# Antibody mutations against a hypervirulence-associated TUDOR domain protein

The target is Hypervirulence associated protein TUDOR domain-containing protein: MSQQSQPELQEGEKVAWKFGAGKAVGHVDHKLTEPTKVGSRTYKASEENPKYLVQSDKSGGKAAHNPDKLEKLED

The starting antibody Fv, numbered sequentially along each chain: VH: EVQLVESGAEVKKPGSSVKVSCKASGGTFDDYYVSWVRQAPGQGLEWMGGIFPLYGNTNYAQKFQGRVTITADRSTSTVYMELSGLRSEDTAVYYCARADLRRSGPSFDLWGRGTLVTVSS VL: QSVLTQPPSASGTPGQRVTISCSGSSSISSGRNIYWYQQLPGTAPKLLIYRNDKRPSGVPDRFSGSKSGTSASLAISGLRSEDEADYYCATNGYPGRPPVFGGGTKLTVL

Modelled complex:
């Protein structure tokens, strides 16, 4: 786990994350603070361990990631 | 200055199809999500679908799934919307609108002037 | 559910402050930002407010937006006759995420 606090991401922020052998780029949909089903997967987010639902610009595909797996991109 | 130029008004018979175009004059659609939004007379805005022309990926509102096809021609910077099986309730102004995917908080920051499609027998 | 509810109409006189509400518990409570569009008579919509309370370049500061809990609001201070228009709240849309539009509010300047 990260020992460093993470800035809170906001809906619509442009982000990158690891996807396969490369990176995906997209936008934050919203913060998850409770168990959430996305497609066939259930992500075990909580208030204590929040995740962010992100959406790929290329495909529209959704996934949830811990904050430390997301890279905020500058405009 | 970029403008979204839509094709002209159309009058159609029930059961036919219409294809509306939207051209980015003075720019491209490469980094934009382009959506079609319609507005029936006296009614609100209704999203129909969109396309990311760079990759050709489309999304459609469930209400229009199976009747709407959105395509792009990147060489002419033009997006098309085709609606089939027209009914009188499809009479509306059809807008194209773009959202800049390079930025945080993409929103419809530029709209076409709209294309009136009238469906009458 | 993804419904944004607006009053169908609002009115004011020149110089007044008016507010237009936008409520949609599921759409707003999911952490989604609210956007406002102005549609002048016979014209296409124009982006007025983005990300709850931010103005694009060229939009006067007498237009302001806010969001609190499940409610969002557009305020227009110093009302002018050219403000007579339809106003829509919305969530944004991008690949794989459809926008939601409110039903619109017709603002009449008396």

All structures and binding changes here are computed predictions, not measurements.

## Heavy p.Asn57Arg + p.Leu101Asn

Is this mutant predicted to bind less well than the starting design?

No, better, and it becomes the reference, the design that further mutations build on. Heavy Asn57 in CDR-H2 hydrogen-bonds to the backbone of target Lys58; the longer arginine bonds to the backbone of target Asp57 and lies against Ser59 and Gly60. In CDR-H3, Leu101 rests on target His27 and Asp57, whereas asparagine hydrogen-bonds to Asp57, keeping the backbone bond to Lys14. Both plausibly suit this polar surface, though neither is tested alone.

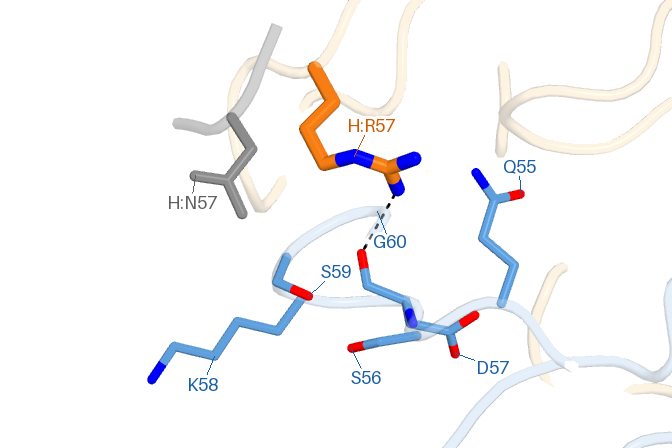
Heavy p.Asn57Arg beside target Gln55 to Gly60, with the old side chain gray, the new one orange and target residues blue. Dashes in these pictures mark polar contacts in a single prediction; the discussion ignores those that don't recur across predictions.

## Heavy p.Tyr55Ile + p.Arg103Ala

Should we expect these mutations to leave binding intact, or change it?

Change it, much for the worse, with no reliable pose predicted. In the reference, heavy Tyr55 covers target Asp57 and Lys58, and heavy Arg103 bonds through its backbone to target His27. Alanine could keep a backbone bond, so losing the broad tyrosine ring may matter more.

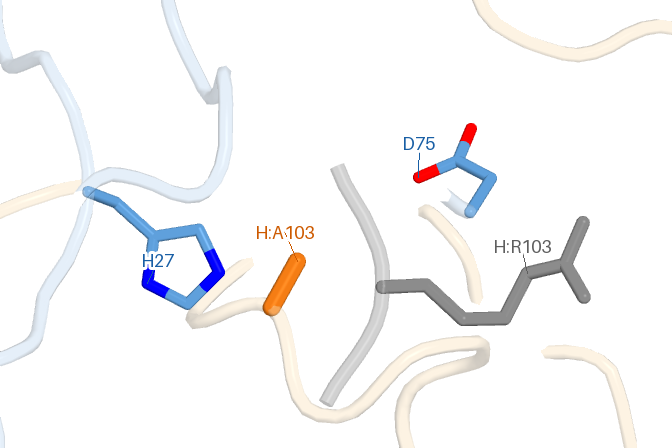
Heavy p.Arg103Ala near target His27 and Asp75, overlaid on the reference pose.

## Heavy p.Asn101Tyr, light p.Arg32Tyr + p.Arg97Gly

What is the likely effect here?

Likely a loss in binding, and the pose shifts. Heavy Tyr101 leans on target His27 and Asp57, giving up asparagine's bonds to Lys14 and Asp57. Light Arg32 in CDR-L1 forms a salt bridge with target Glu11, and light Arg97 in CDR-L3 with both Glu11 and Asp29. Tyr32 moves to target His30, while Gly97 makes no lasting contact. Stripping both positive charges from this acidic patch probably hurts.

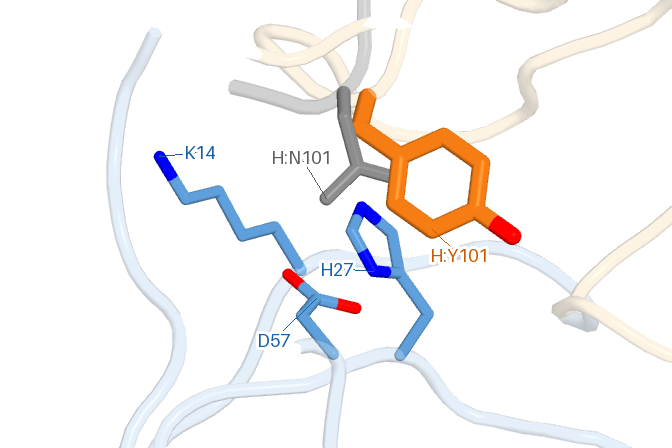
Heavy p.Asn101Tyr with target Lys14, His27 and Asp57.

## Heavy p.Gly105Ser, light p.Arg32Tyr + p.Gly93Ala

Does this mutant bind less well than the reference in the prediction?

No, about as well, so the reference stays. Heavy Ser105 keeps glycine's backbone bond to target Gly12 and adds a bond to the Glu11 backbone. Light Tyr32 still touches target Glu11, trading the salt bridge for a hydrogen bond to Asp29. Neither residue at light 93 steadily contacts the target. With light Arg97 present, the charge at 32 seems dispensable.

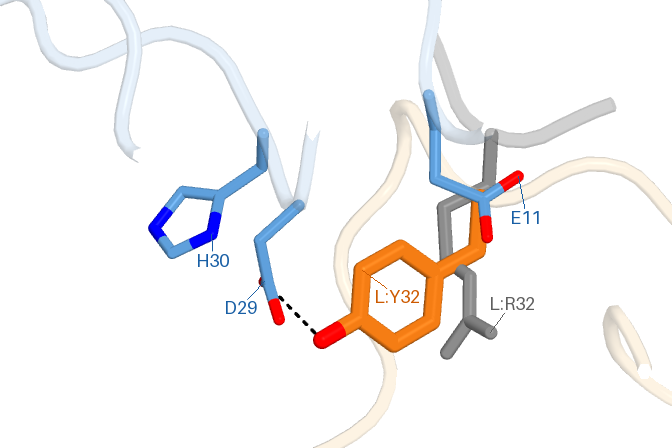
Light p.Arg32Tyr with target Glu11, Asp29 and His30.

## Heavy p.Tyr55Glu + p.Pro106His, light p.Asn33Arg

Is binding expected to hold, or to change?

To change, falling sharply, and the model cannot place the antibody with confidence. Heavy Pro106 normally sits against target His27, and the backbone of light Asn33 bonds to target Glu11. Glutamate at heavy 55 would put a negative charge beside target Asp57, while replacing proline could loosen CDR-H3.

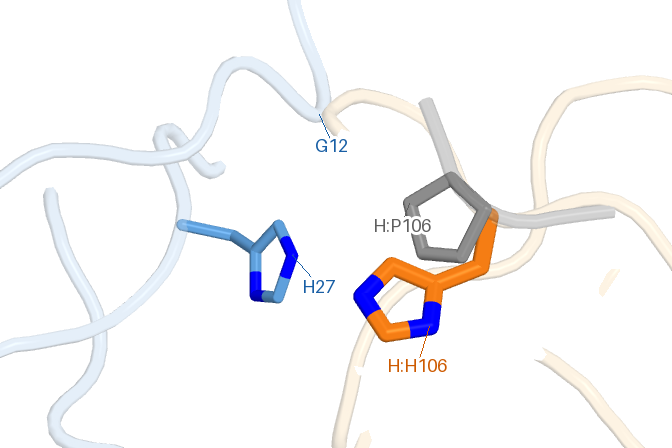
Heavy p.Pro106His near target Gly12 and His27, overlaid on the reference pose.

## Heavy p.Ser104His, light p.Tyr94Lys

What are these mutations likely to do?

They likely weaken binding greatly; no dependable complex emerges. Heavy Ser104 nestles against target Glu13 and bonds to the Lys14 backbone, where histidine may be too bulky. Light Tyr94 covers target Gly12 and His27 and bonds to the Val28 backbone, a role that charged, flexible lysine may fill poorly.

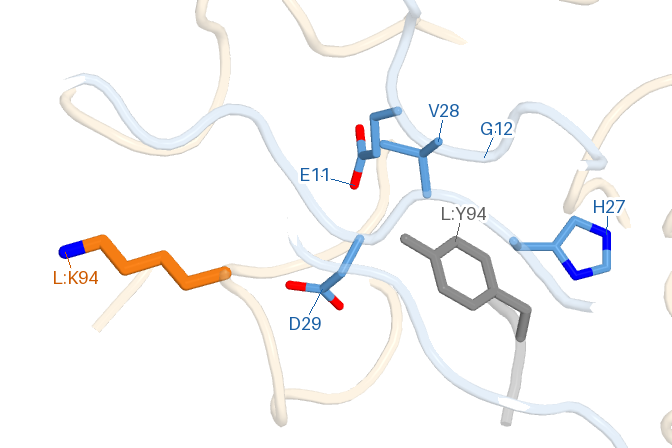
Light p.Tyr94Lys near target Gly12, His27 and Val28, overlaid on the reference pose.

## Heavy p.Asn101Leu + p.Gly105Ser, light p.Tyr94Phe

Is this mutant modelled to bind less well than the reference?

No, about equally well, and it is not carried forward. Heavy Leu101 keeps the backbone bond to target Lys14 but loses the bond to Asp57, while heavy Ser105 again reaches the target Glu11 backbone. Light Phe94, lacking the hydroxyl, drops the bond to target Val28 and settles against Glu11 and Asp29. Small gains and losses may cancel.

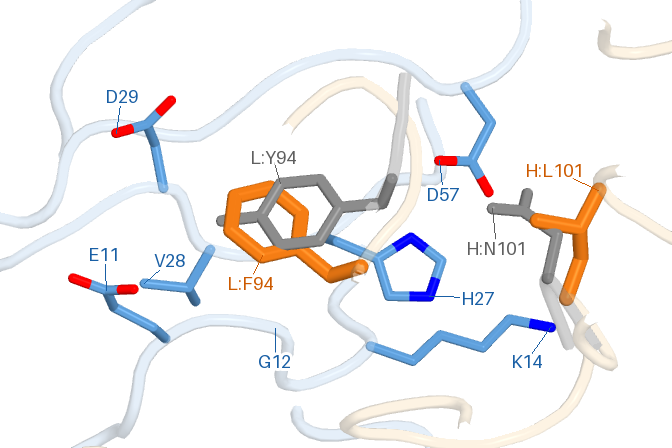
Light p.Tyr94Phe and heavy p.Asn101Leu with target Glu11, Lys14, His27, Asp29 and Asp57.

## Heavy p.Phe52Ile + p.Gly105Ser, light p.Tyr94Ile

Should we expect binding to stay the same, or change?

Change, for the better, and this mutant becomes the reference. Heavy Ile52 in CDR-H2 touches target Asp57 as phenylalanine did. Light Ile94 still covers target Gly12 and His27, without the bond to Val28. Heavy Ser105 adds its bond to the target Glu11 backbone, but both earlier mutants carrying it only tied. The compact isoleucines may therefore contribute, even though heavy Asp31 now lies near the like-charged target Asp57.

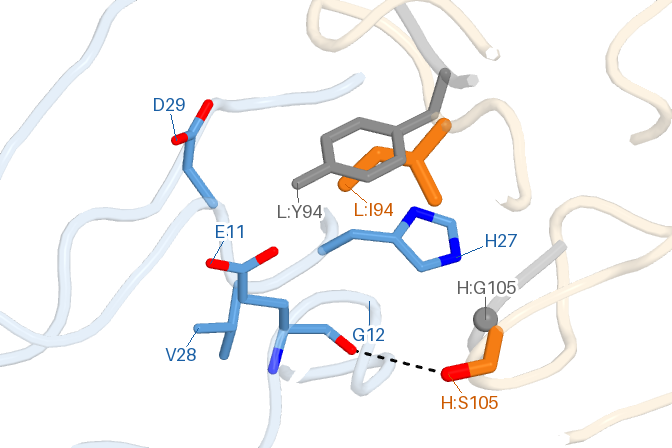
Light p.Tyr94Ile and heavy p.Gly105Ser with target Glu11, Gly12, His27 and Val28.

## Heavy p.Tyr55Asp, light p.Ile94Tyr

What is the likely effect of this pair?

Likely a large loss in binding, with no trustworthy pose. Light 94, beside target Gly12 and His27, returns to a tyrosine that earlier references tolerated. Suspicion thus falls on heavy Asp55, which removes the ring from target Asp57 and Lys58 and could repel that aspartate.

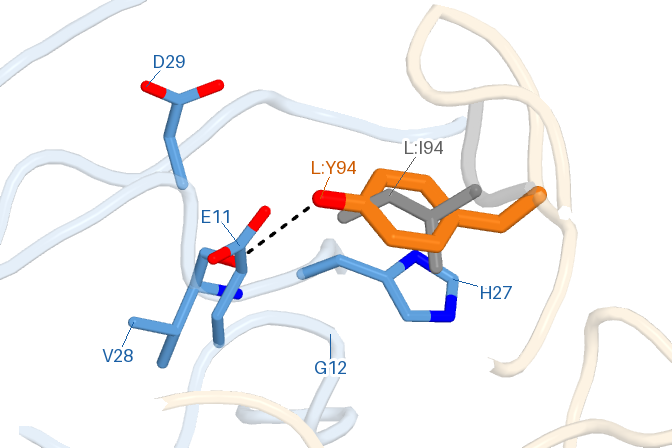
Light p.Ile94Tyr with target Gly12, His27 and Val28.

## Heavy p.Ile52Pro, light p.Gly31Tyr + p.Ile94Val

Is predicted binding weaker than the reference's?

Yes, far weaker, and the pose is uncertain. Proline could distort CDR-H2 where heavy Ile52 meets target Asp57. Light Gly31 only grazes target Gln10 and Glu11, but tyrosine adds considerable bulk, and light Val94 offers target Gly12 and His27 less surface. Any of these could contribute.

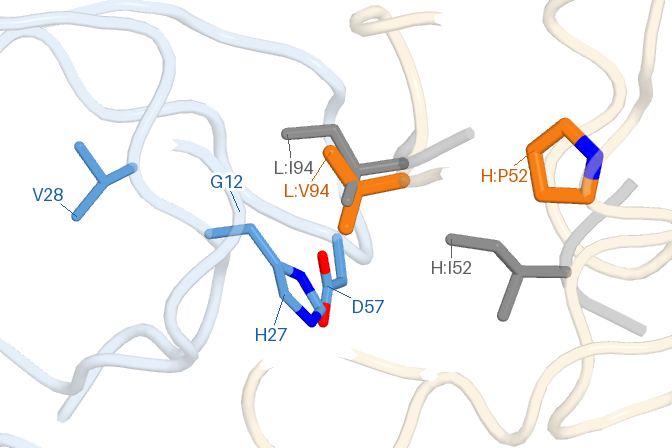
Light p.Ile94Val and heavy p.Ile52Pro with target Gly12, His27 and Asp57.

## Heavy p.Arg102His, light p.Pro95Gln + p.Arg97Phe

Should we expect binding to survive unchanged?

No, expect a steep decline, without a convincing pose. Heavy Arg102 merely brushes target Lys14, Glu74 and Asp75, as light Pro95 does target His27, Gln55 and Asp57. The clearest sacrifice is light Arg97, since phenylalanine cannot form its salt bridges to target Glu11 and Asp29.

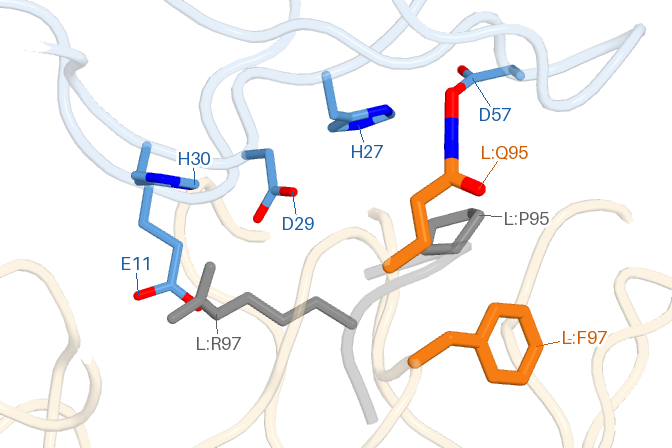
Light p.Arg97Phe and p.Pro95Gln with target Glu11, His27, Asp29 and Asp57.

## Heavy p.Arg102His + p.Ser104Thr

What is the likely result for binding?

Likely a large loss. His102 loses arginine's faint contact with the target. Ser104 bonds to target Lys14 and Asp75, but Thr104 only skims Glu13 and Lys72. Neighbouring heavy Arg103 and Ser105 also lose their backbone bonds to target His27 and Gly12. Threonine's extra methyl may unseat the loop, although His102 could share the blame.

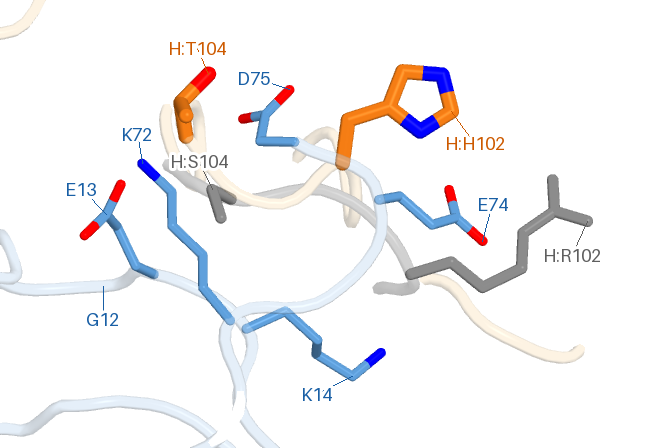
Heavy p.Ser104Thr and p.Arg102His with target Glu13, Lys14, Lys72 and Asp75.

## Heavy p.Phe29Ile, light p.Arg32Tyr + p.Gly93Ala

Does the model have this mutant binding less well than the reference?

No, better, making it the new reference. Light Tyr32 stays against target Glu11 without the salt bridge, and light Asn33 and Asn92 gain hydrogen bonds to that glutamate. Heavy Pro106 gains contact with target His27, and heavy Asp31 no longer crowds target Asp57. Heavy 29 in CDR-H1 and light 93 make no steady target contact before or after, so any effect is presumably indirect. Both light mutations appeared earlier in a tie, suggesting that heavy Ile29 or the changed background matters.

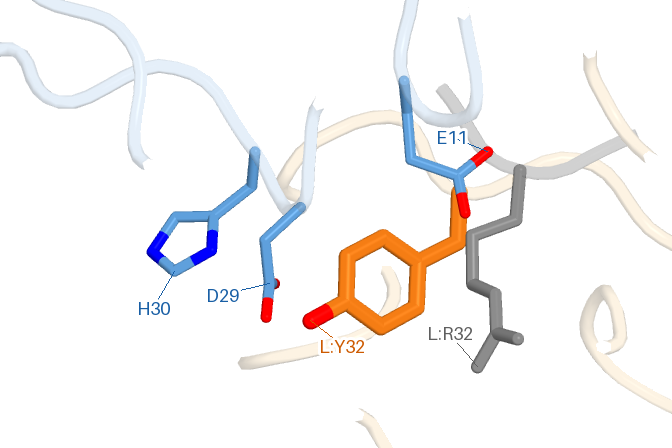
Light p.Arg32Tyr with target Glu11, Asp29 and His30.

## Heavy p.Asn101Leu, light p.Asn92Ser + p.Ile94Leu

Is binding expected to remain intact, or change?

Remain intact, roughly, so the reference is kept. Heavy Leu101 exchanges bonds to target Lys14 and Asp57 for packing and a backbone bond at His27, while heavy Arg102 takes over at Lys14. Light Ser92 preserves the hydrogen bond to target Glu11, and light Leu94 touches target Gly12 as well as His27. These look like even trades.

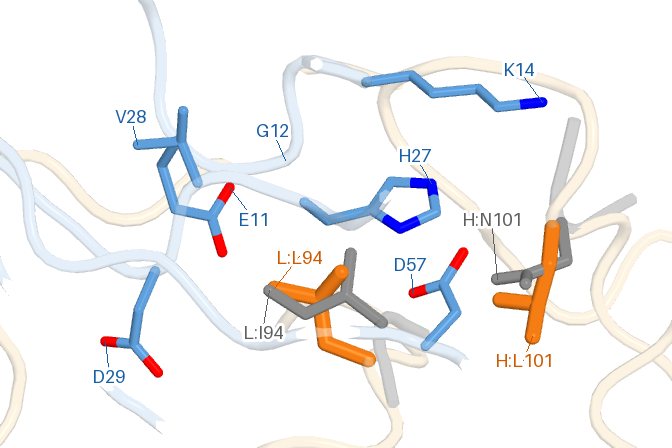
Light p.Ile94Leu and heavy p.Asn101Leu with target Gly12, Lys14, His27 and Asp57.

## Heavy p.Tyr55Phe + p.Asn101Gly, light p.Arg97Phe

What is this combination likely to do?

It likely costs a great deal of binding, leaving no credible pose. Heavy Phe55 retains a ring for target Asp57 and Lys58, but heavy Gly101 has no side chain to bond to Asp57, and light Phe97 offers no charge to target Glu11 and Asp29. The importance of tyrosine's hydroxyl therefore stays unresolved.

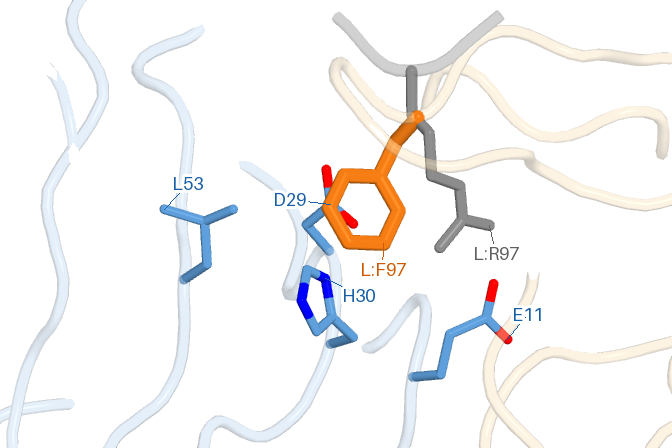
Light p.Arg97Phe near target Glu11 and Asp29, overlaid on the reference pose.

## Heavy p.Arg57Phe, light p.Tyr32Ile + p.Asn33Asp

Is this mutant predicted to bind less well than the reference?

Yes, less well. Heavy Arg57 hydrogen-bonds to target Gln55 and the backbones of Ser56 and Asp57; phenylalanine simply rests on Gln55 and Gly60. Light Ile32 scarcely reaches target Glu11, and light Asp33 loses asparagine's bonds to it, perhaps through charge repulsion. Light Asn92 lets go of target Glu11 too, though light Ser29 gains a bond there.

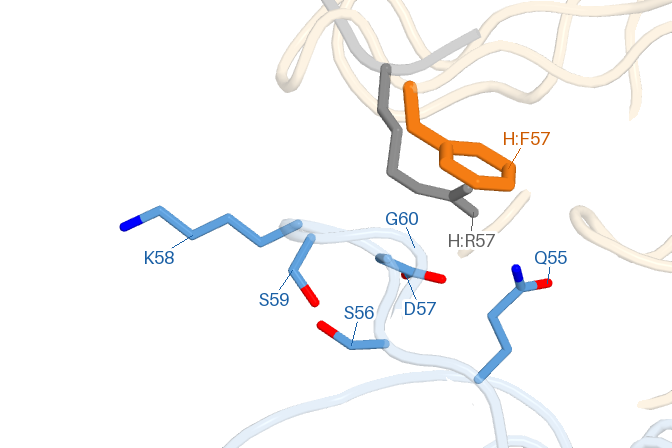
Heavy p.Arg57Phe beside target Gln55 to Gly60.

## Heavy p.Arg57Val + p.Arg102Trp + p.Ser104Asn

Should we expect binding to hold, or change?

Change, greatly for the worse, with no reliable pose. Valine lacks the reach and hydrogen-bond donors that Arg57 brings to target Gln55 through Gly60. Trp102 adds bulk where arginine just skirts target Lys14, and Asn104 may overfill serine's place by target Glu13 and Lys14.

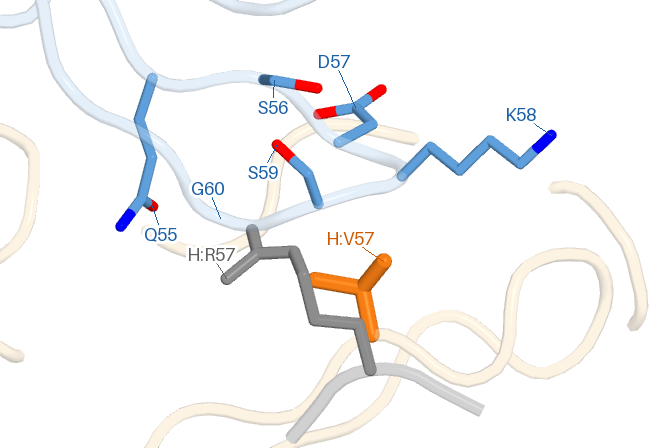
Heavy p.Arg57Val beside target Gln55 to Gly60, overlaid on the reference pose.

## The resulting design

The best design carries heavy p.Phe29Ile + p.Phe52Ile + p.Asn57Arg + p.Leu101Asn + p.Gly105Ser and light p.Arg32Tyr + p.Gly93Ala + p.Tyr94Ile. It has a confidently modelled interface and is predicted to bind far better than the start.

Its sequence: VH: EVQLVESGAEVKKPGSSVKVSCKASGGTIDDYYVSWVRQAPGQGLEWMGGIIPLYGRTNYAQKFQGRVTITADRSTSTVYMELSGLRSEDTAVYYCARADNRRSSPSFDLWGRGTLVTVSS VL: QSVLTQPPSASGTPGQRVTISCSGSSSISSGYNIYWYQQLPGTAPKLLIYRNDKRPSGVPDRFSGSKSGTSASLAISGLRSEDEADYYCATNAIPGRPPVFGGGTKLTVL

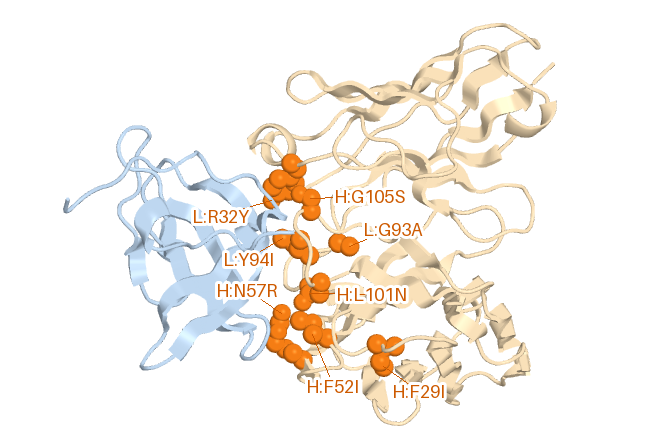
The whole final complex, target pale blue and antibody pale orange, with side chains that differ from the start as orange spheres.

## What this target wants

Because mutations always come in groups, each preference is an inference. At target Glu11 and Asp29, the predictions favor positively charged arginine at light 97, supported by neutral hydrogen-bonding residues at light 33 and 92. Light 32 accepts tyrosine. Along target Gln55 to Gly60, they favor a long hydrogen-bond donor, arginine, at heavy 57, tyrosine at heavy 55, and a nonpolar side chain such as isoleucine at heavy 52.

Around target Gly12 to Lys14 and His27, they favor a close-fitting CDR-H3, with small serine at heavy 104, serine or glycine at 105, proline at 106, and asparagine or leucine at 101. Isoleucine or leucine suits light 94.

The predictions argue against acidic residues facing target Glu11 or Asp57, anything larger than serine at heavy 104, and giving up heavy Tyr55, heavy Arg57 or light Arg97. Heavy Arg102 also seems worth keeping despite its slight contact, since every mutant lacking it is predicted to bind far worse.